Redesigning a nanobody against an actinomycete carboxymuconolactone decarboxylase

The surface this binder covers is mostly helical, joined by a short stretch of loop, and it mixes greasy side chains with acidic ones. It belongs to a carboxymuconolactone decarboxylase from Actinomycetes; the sequence shown may be one domain of that protein. The binder is a nanobody, numbered here sequentially along its chain. Nothing below was measured: structures and outcomes alike are computed, and every effect described is a prediction.

Target sequence: MATGTTPVLDAAAEINAVSLSRTDLDPRTLMIARISALVAVDAPVGSYLMHIGPAAEVGLTVDDVEDVLVAVAPIVGTPRLLASARKIAEAFDLAIQIGAEDDIQ

Starting nanobody: EVQLVESGGGLVQAGGSLRLSCAASGSRILMLLRRWYRQAPGKQRELVASITFSGNTNYVDSVKGRFTISRDNAENTLYLQMNSLKPEDTAVYYCWDNSGIFGGRDYWGQGTQVTVSS

The two are predicted to dock like this:
Amino acid sequence: MATGTTPVLDAAAEINAVSLSRTDLDPRTLMIARISALVAVDAPVGSYLMHIGPAAEVGLTVDDVEDVLVAVAPIVGTPRLLASARKIAEAFDLAIQIGAEDDIQ
Amino acid sequence: EVQLVESGGGLVQAGGSLRLSCAASGSRILMLLRRWYRQAPGKQRELVASITFSGNTNYVDSVKGRFTISRDNAENTLYLQMNSLKPEDTAVYYCWDNSGIFGGRDYWGQGTQVTVSS
Repeated sequence: MATGTTPVLDAAAEINAVSLSRTDLDPRTLMIARISALVAVDAPVGSYLMHIGPAAEVGLTVDDVEDVLVAVAPIVGTPRLLASARKIAEAFDLAIQIGAEDDIQ
Repeated sequence: EVQLVESGGGLVQAGGSLRLSCAASGSRILMLLRRWYRQAPGKQRELVASITFSGNTNYVDSVKGRFTISRDNAENTLYLQMNSLKPEDTAVYYCWDNSGIFGGRDYWGQGTQVTVSS
């Protein structure tokens, strides 16, 4: 185990960098596509939490995320959709909790 | 666009109880942080209670032990149970939707009047 070095995370960052360099999608459209994929793969709460900041930076709102869920519902089905909505809500809860703890200090 | 509608307000004697409801119009899949606010005549709107999706609650000190916020995620409805009401609880009560915290706009209900007579 290396201090400050994570081969899997480093490889993921490199893949992300190549992906960003090879796409002509505008940043908003790119984020919509990635959120849709997270829903489709039943991503964990942590993945959604990591996307809250980047989604906000490209101008996505809660209303936009709601619309993405509606848009992908025919593909992913109701059980996956509801599970994803719960995980997204839990990610927002965690973001609020982290922000409140920062405010205390 | 989401519309929030409060109900359950009215005139009640001190010591009495009221239960406020807030229904959201339209389909809403994401169930985020919800709050009740109140505004007494001539005063600024103040937070009364909040509840997260997971059910974690917070209250302003003046209502702790007397008010209970709850939510029904299946019905997309927010509640405020108000017990042991006092004249200083007299205000217009508003429900609020979380969208503004996460880069969206705030959604406010139109309010429901609560009047507590001594």

The target's nonpolar residues here include Ile52, Val62, Leu69, Phe92 and Ile96, with Asp63, Glu66, Glu90 and Asp93 supplying negative charge. In the starting model, CDR1 of the nanobody contributed Arg28, in a salt bridge with target Asp63, and Ile29 and Leu30, whose backbones both hydrogen-bonded to Glu66. Leu30 and Leu32 also lay against nonpolar target residues, and Leu33 met Ile96. In CDR2, Thr52, Phe53 and Ser54 all contacted Asp93. In CDR3, Phe102 covered Ile52, Val62 and Phe92. This design was the first reference.

1. The first variant, R28I/F102G/G104I, changed one CDR1 residue and two in CDR3. It came out far behind in the prediction, so the reference stayed as it was. Arg28 had bridged target Asp63, Phe102 had packed against Ile52, Val62 and Phe92, and Gly104 had only grazed Thr61. The variant's docking could not be modelled with confidence, so its new contacts are unknown. Glycine has no side chain to replace the phenylalanine's nonpolar contacts, which probably contributed.

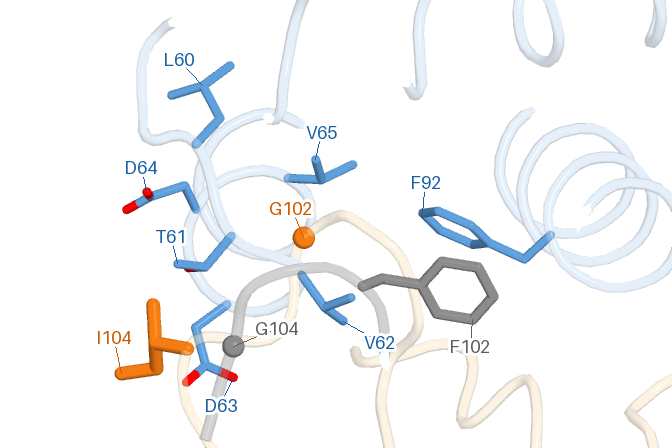
F102G and G104I laid onto the earlier design's pose, near target residues Leu60, Thr61, Val62 and Phe92; the old side chains are gray, the new ones orange and the target's residues blue. These views use one predicted model apiece and draw its polar contacts as dashes; only those that persist from model to model count as bonds in the text.

2. Variant R28T/L33V/F102I altered two CDR1 positions and one in CDR3. The prediction put it far behind the reference, which was kept. Arg28 held the salt bridge with target Asp63, Leu33 touched Ile96, and Phe102 covered Ile52, Val62 and Phe92. No reliable pose emerged for the replacements. Threonine carries no charge and cannot form the salt bridge to Asp63, a likely part of the cost, though the three mutations cannot be separated.

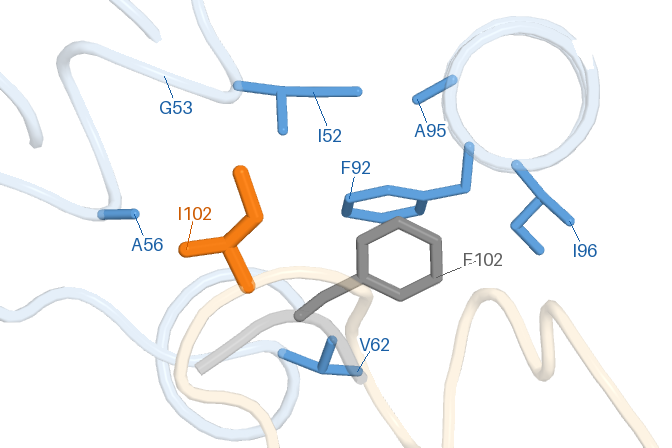
F102I laid onto the earlier design's pose, with target residues Ile52, Val62, Phe92 and Ile96 among those drawn.

3. Two neighbouring CDR2 residues changed in T52W/F53Y. Again the variant came out far behind, and the reference was unchanged. Thr52 had packed on target Asp93, while Phe53 had packed on Arg86, Ala89 and Glu90 and hydrogen-bonded to Asp93 through its backbone. The model gave no dependable placement for the new pair. Both mutations add size, so crowding is possible, but the contacts cannot confirm it.

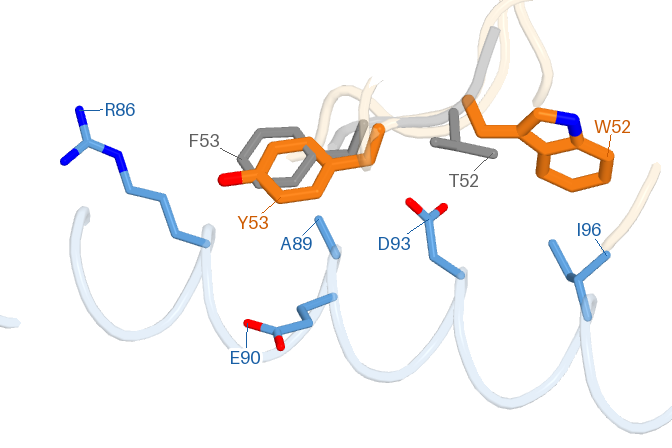
T52W and F53Y in CDR2, with target residues Arg86, Ala89, Glu90, Asp93 and Ile96.

4. Variant T52Y/N98Q paired a CDR2 mutation with one in CDR3. It came out ahead in the prediction, by a plain margin, and became the new reference. Tyr52 kept the contact with target Asp93 and added Ile96. Gln98 packed on Phe92, where Asn98 had made no lasting contact. Arg28 also gained packing on Glu66, although the Ser54 side chain lost its hydrogen bond to Asp93. The larger side chains at 52 and 98 probably helped by covering more of the target; their separate shares are unknown.

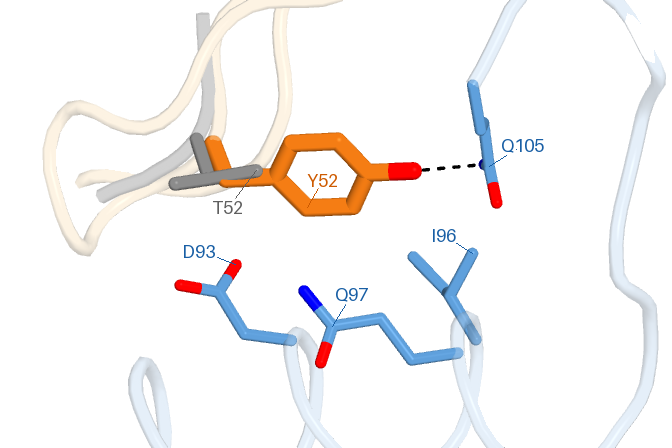
T52Y, with target residues Asp93, Ile96, Gln97 and Gln105.

5. Next came I29A/Y52K/Q98N, one mutation in each CDR. The prediction placed it far behind, and the reference carried on. Ile29 had packed on target Glu66 and Leu69 and made a backbone hydrogen bond to Glu66; Tyr52 had met Asp93 and Ile96; Gln98 had lain on Phe92. The variant's own contacts could not be resolved. Alanine is smaller than isoleucine and offers less nonpolar surface to Leu69, which may be one cause among three.

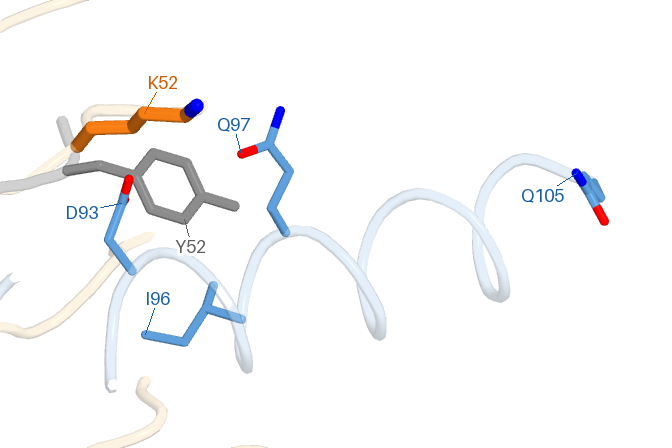
Y52K, with target residues Asp93, Ile96, Gln97 and Gln105.

6. Variant S27F/F53V/G104D touched all three CDRs. It fell far behind the reference, which was retained. Here the pose was clear. Phe27 grazed target Glu66 just as Ser27 had, and Asp104 brushed Thr61 as Gly104 had. Val53 kept its backbone hydrogen bond to Asp93 and packed on Ala89 and Asp93, but lost Arg86 and Glu90. Elsewhere, Leu32 lost Ala89 and Tyr52 lost Ile96. Valine gave up some of phenylalanine's reach without adding a polar contact, a plausible but partial explanation for so large a drop.

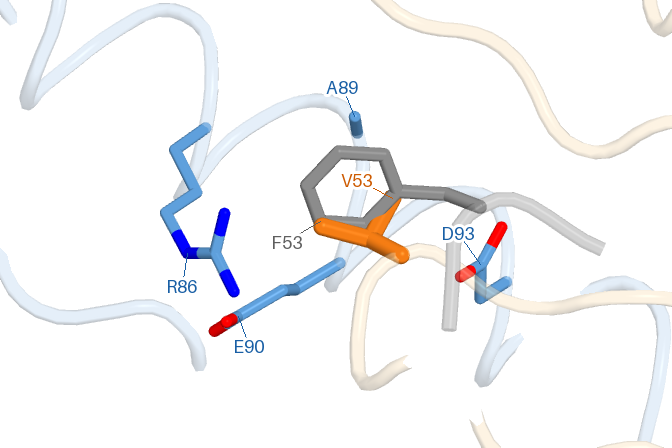
F53V, with target residues Arg86, Ala89, Glu90 and Asp93.

7. S54R/N58R introduced two arginines in CDR2. In the prediction it came out far behind, leaving the reference in place. Ser54 had made a backbone hydrogen bond to target Asp93, and Asn58 had no lasting contact with the target. Neither arginine could be placed with confidence. Positive charge near Asp93 would ordinarily seem favourable, so the contacts do not explain this result.

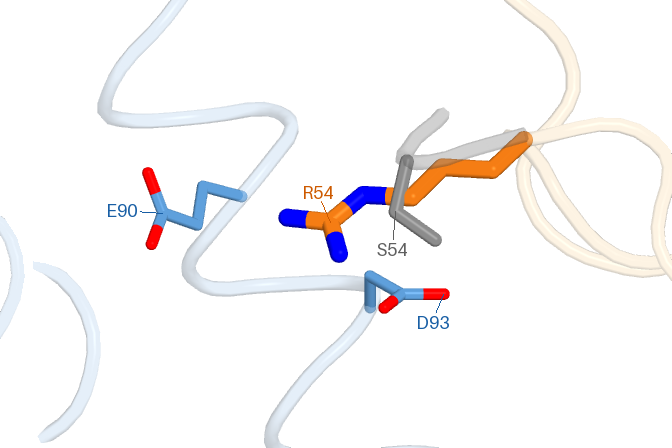
S54R, with target residues Glu90 and Asp93.

8. Variant Y52L/F53I/S99T changed two adjacent CDR2 residues and one in CDR3. It too was predicted far behind, and the reference did not move. Tyr52 had packed on target Asp93 and Ile96, Phe53 had covered Arg86, Ala89 and Glu90, and Ser99 had just brushed Val62 and Asp63. What replaced those contacts is uncertain. Leucine at 52 lacks tyrosine's aromatic ring, which may have weakened the modelled contact there, but the other two mutations could matter as much.

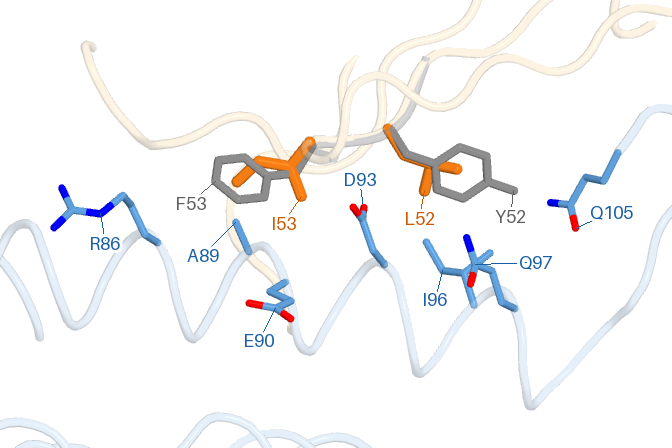
Y52L and F53I laid onto the earlier design's pose, with target residues Ala89, Glu90, Asp93 and Ile96 among those drawn.

9. I29V/R35H/Y52E combined two CDR1 mutations with one in CDR2. The outcome was far behind, and the reference held. Ile29 had packed on target Glu66 and Leu69, Tyr52 had met Asp93 and Ile96, and Arg35 had made no lasting contact with the target. The variant's pose was too uncertain to read. Glutamate at 52 would bring negative charge towards Asp93, and repulsion between like charges is a reasonable suspicion.

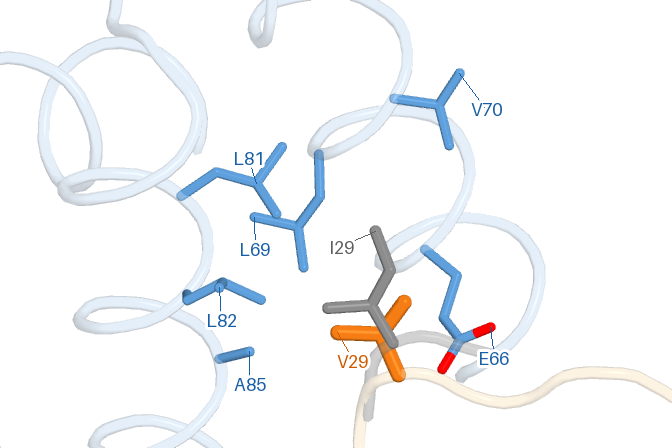
I29V, with target residues Glu66, Leu69, Val70, Leu81, Leu82 and Ala85.

10. Variant F53S/S99R/F102L made one mutation in CDR2 and two in CDR3. It came out plainly ahead in the prediction and was carried forward as the reference. Ser53 kept the backbone hydrogen bond to target Asp93, and its side chain added hydrogen bonds to Asp93 and to the backbone of Ala89. Arg99 packed on Val62 and formed salt bridges with Asp63 and Glu66. Leu102 kept Ile52, Leu60, Thr61 and Phe92 but lost Ala55, Ala56 and Val62. Arg28 gave up its own bridge to Asp63. The positive charge of Arg99 suits this acidic area and probably helped, though no mutation was tested alone.

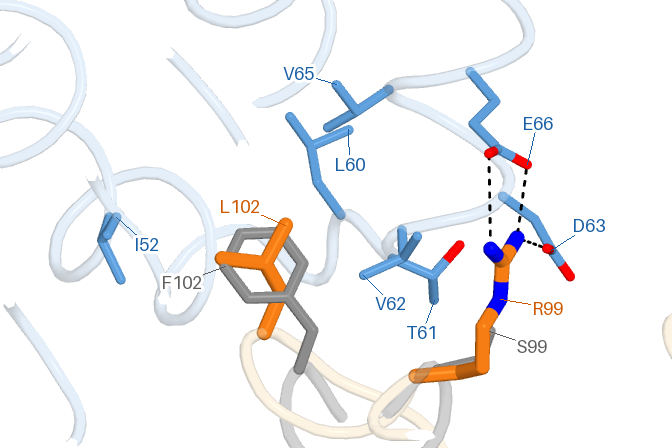
S99R and F102L, with target residues Ile52, Thr61, Asp63 and Glu66 among those drawn.

11. S54T/I101L/G104D followed, again with one mutation in CDR2 and two in CDR3. It came out ahead by a plain margin and replaced the reference. The whole pose shifted. Ile101 had packed on target Phe92 and Ile96; Leu101 packed on Ala55, Ala56, Leu60, Thr61, Val62 and Phe92. Arg28 regained its salt bridge with Asp63, while Arg99 lost its own. Thr54 merely grazed Asp93, Asp104 had no lasting contact, and Ser53 lost its bond to the Ala89 backbone. The wider nonpolar contact of Leu101 is the likeliest benefit, but the shift blurs the credit.

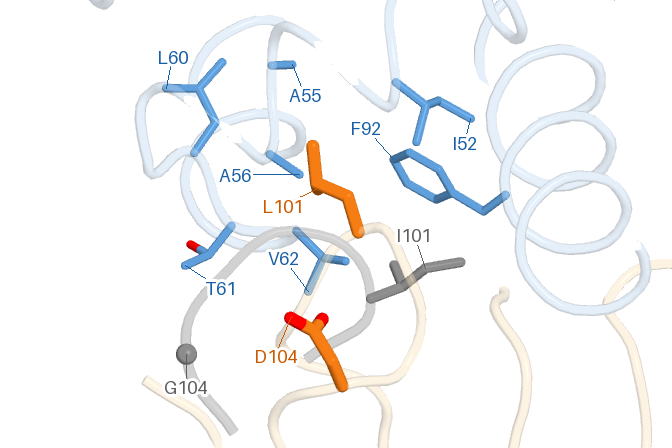
I101L and G104D, with target residues Ile52, Ala55, Ala56, Leu60, Thr61, Val62 and Phe92.

12. Variant S53T/R99Y changed one residue in CDR2 and one in CDR3. It was predicted far behind, so the reference stayed. Yet Thr53 reproduced the contacts of Ser53: packing on target Ala89 and hydrogen bonds to Asp93 from both backbone and side chain. Tyr99 likewise kept the packing on Thr61 and the backbone pairing with Val62. The one recorded loss was the packing of Tyr107 on Asp63. That seems too little to account for so large a fall, which remains unexplained.

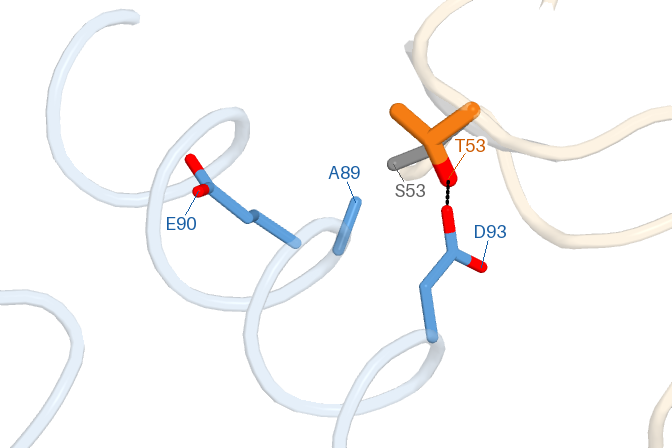
S53T, with target residues Ala89, Glu90 and Asp93.

13. Y52W/R105L mutated one CDR2 and one CDR3 residue. The prediction put it plainly ahead, and it became the reference. Tyr52 had packed on target Asp93 and Gln97; Trp52 kept both and added Ile96. Arg105 had brushed Gly59 and Thr61, and Leu105 brushed only Thr61. Tryptophan's larger aromatic surface probably accounts for some of the gain. Tryptophan at 52 had also been present in the far weaker T52W/F53Y variant, so its value may depend on its neighbours.

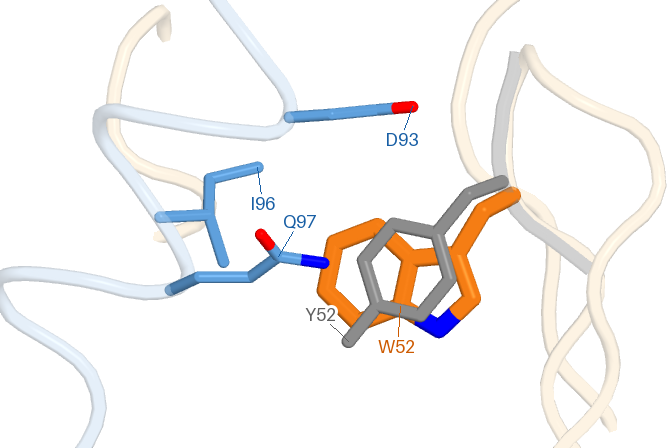
Y52W, with target residues Asp93, Ile96 and Gln97.

14. Variant W52T/Q98L/L101G spread its mutations over CDR2 and CDR3. It came out far behind, and the reference was kept. Thr52 retained target Asp93 but lost Ile96 and Gln97. Leu98 exchanged Val62 for Phe92 and Ile96. Gly101 made no lasting contact where Leu101 had packed on six residues. Arg99 also lost its backbone pairing with Val62, and Tyr107 its hydrogen bond to Asp63. With no side chain at 101, much nonpolar contact disappeared, probably a major part of the predicted loss.

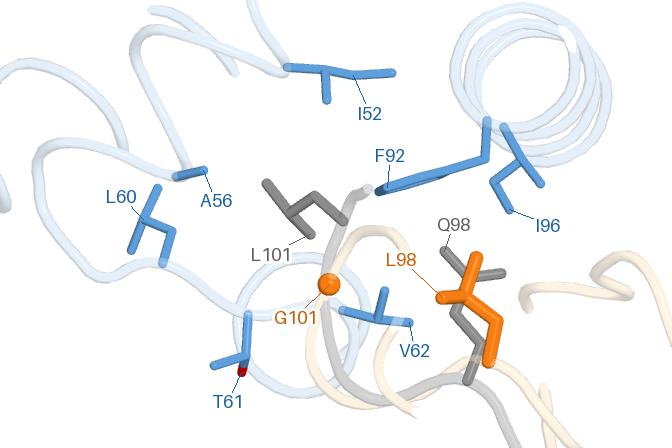
Q98L and L101G, with target residues Ala56, Val62, Phe92 and Ile96 among those drawn.

15. R28M/L105Y paired a CDR1 mutation with one in CDR3. It finished far behind in the prediction and did not displace the reference. Arg28 had bridged target Asp63 and packed on Glu66, whereas Leu105 had only skimmed Thr61. The variant's contacts could not be assigned reliably. Methionine is uncharged and cannot replace the salt bridge, the more likely source of trouble, although Tyr105 cannot be ruled out.

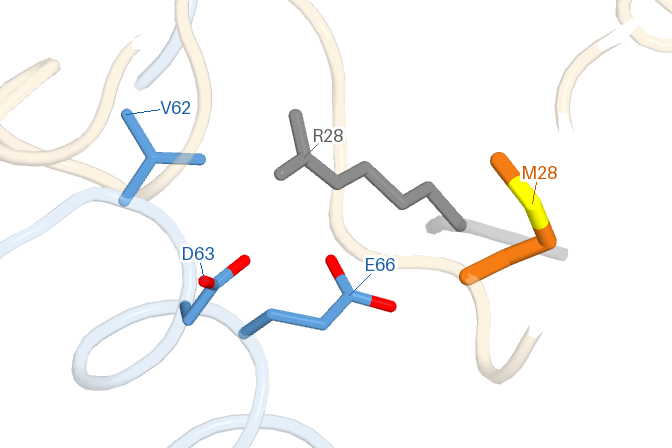
R28M laid onto the earlier design's pose, with target residues Val62, Asp63 and Glu66.

16. Variant L30F/G100E changed one residue in CDR1 and one in CDR3. It was predicted far behind, and the reference remained. Phe30 kept the packing of Leu30 on target Val65, Glu66, Leu69, Ala85 and Ile88, and even added Val62, but the backbone hydrogen bond to Glu66 was gone. Glu100 only skimmed Leu60, Thr61 and Val62. The missing hydrogen bond may explain some of the drop; more packing evidently did not make up for it.

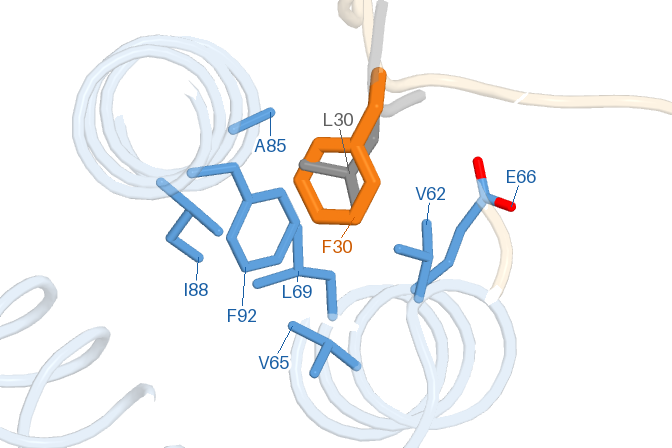
L30F, with target residues Val62, Val65, Glu66, Leu69, Ala85, Ile88 and Phe92.

17. W52T/L102I joined a CDR2 mutation to one in CDR3. It came out behind, by a plain margin rather than a large one, and the reference was unchanged. Thr52 kept target Asp93 but lost Ile96 and Gln97. Leu102 had packed on Ile52 and Ala56; Ile102 only grazed them, along with Ile96. The drop fits a loss of nonpolar contact at both positions, with no way to divide it between them.

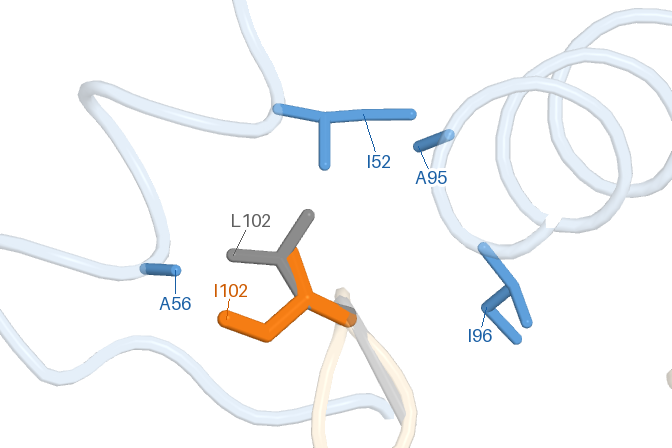
L102I, with target residues Ile52, Ala56, Ala95 and Ile96.

18. Variant R28F/S53E/L101P altered one residue in each CDR. The prediction placed it far behind, and the reference was retained. At stake were the salt bridge of Arg28 with target Asp63, the hydrogen bonds of Ser53 to Asp93, and the broad packing of Leu101 around Val62 and Phe92. No trustworthy pose showed what took their place. Glutamate at 53 would put negative charge near Asp93, a likely penalty, but all three positions had contacts to lose.

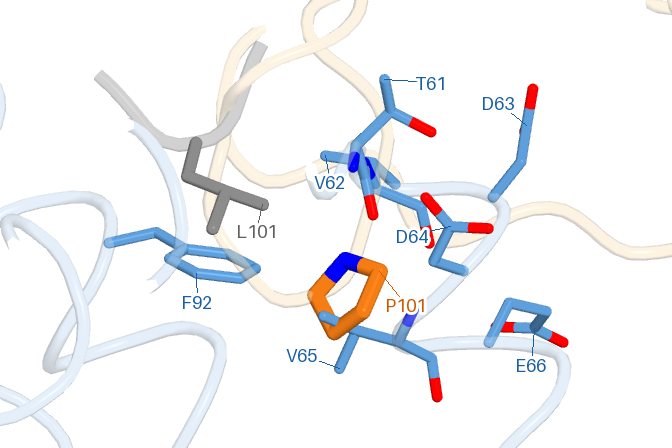
L101P laid onto the earlier design's pose, with target residues Thr61, Val62, Asp63 and Phe92 among those drawn.

The best design overall was therefore the Y52W/R105L variant, which also carries the mutations kept before it. It came out far ahead of the starting nanobody in the prediction, with a confidently modelled interface.

Final nanobody: EVQLVESGGGLVQAGGSLRLSCAASGSRILMLLRRWYRQAPGKQRELVASIWSTGNTNYVDSVKGRFTISRDNAENTLYLQMNSLKPEDTAVYYCWDQRGLLGDLDYWGQGTQVTVSS

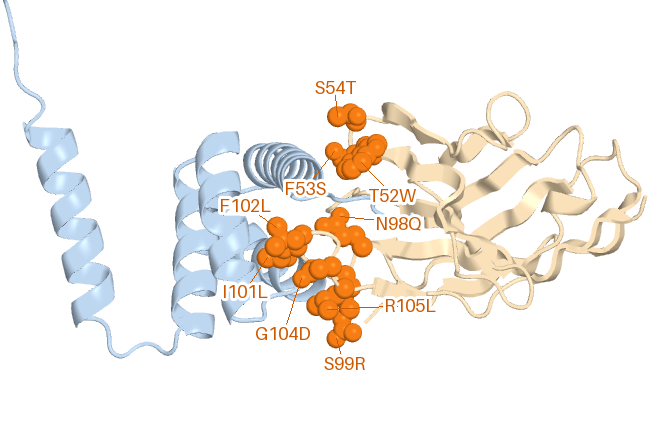
The whole final complex, with the target in pale blue, the binder in pale orange, and the side chains that differ from the start shown as orange spheres.

What does this target want from a binder? The predictions favor positive charge opposite Asp63 and Glu66. Arg28 fills that role in the final model, and variants replacing it with isoleucine, threonine, methionine or phenylalanine all came out far behind, though always alongside other mutations. Arg99 made similar salt bridges in one pose, then kept only other contacts after the shift.

Around Val62, Phe92 and their neighbours, the predictions favor nonpolar side chains, with leucine at 101 and 102. Glycine or proline at 101, and glycine or isoleucine at 102, appeared only in variants that lost ground. In CDR1, Ile29 and Leu30 combine packing with backbone hydrogen bonds to Glu66, and no variant that changed either came out ahead.

Near Asp93, a broad aromatic residue at 52 and a small polar serine at 53 look best. Glutamate is best avoided at both, and S53T is a caution that preserved contacts do not guarantee a preserved prediction. Gln98 adds modest packing, and both variants that changed it fell far behind. The roles of Thr54, Asp104 and Leu105 are less certain: they arrived in successful combinations but touch the target little or not at all. Since nearly every lesson comes from combined mutations, testing them singly would be the natural next step.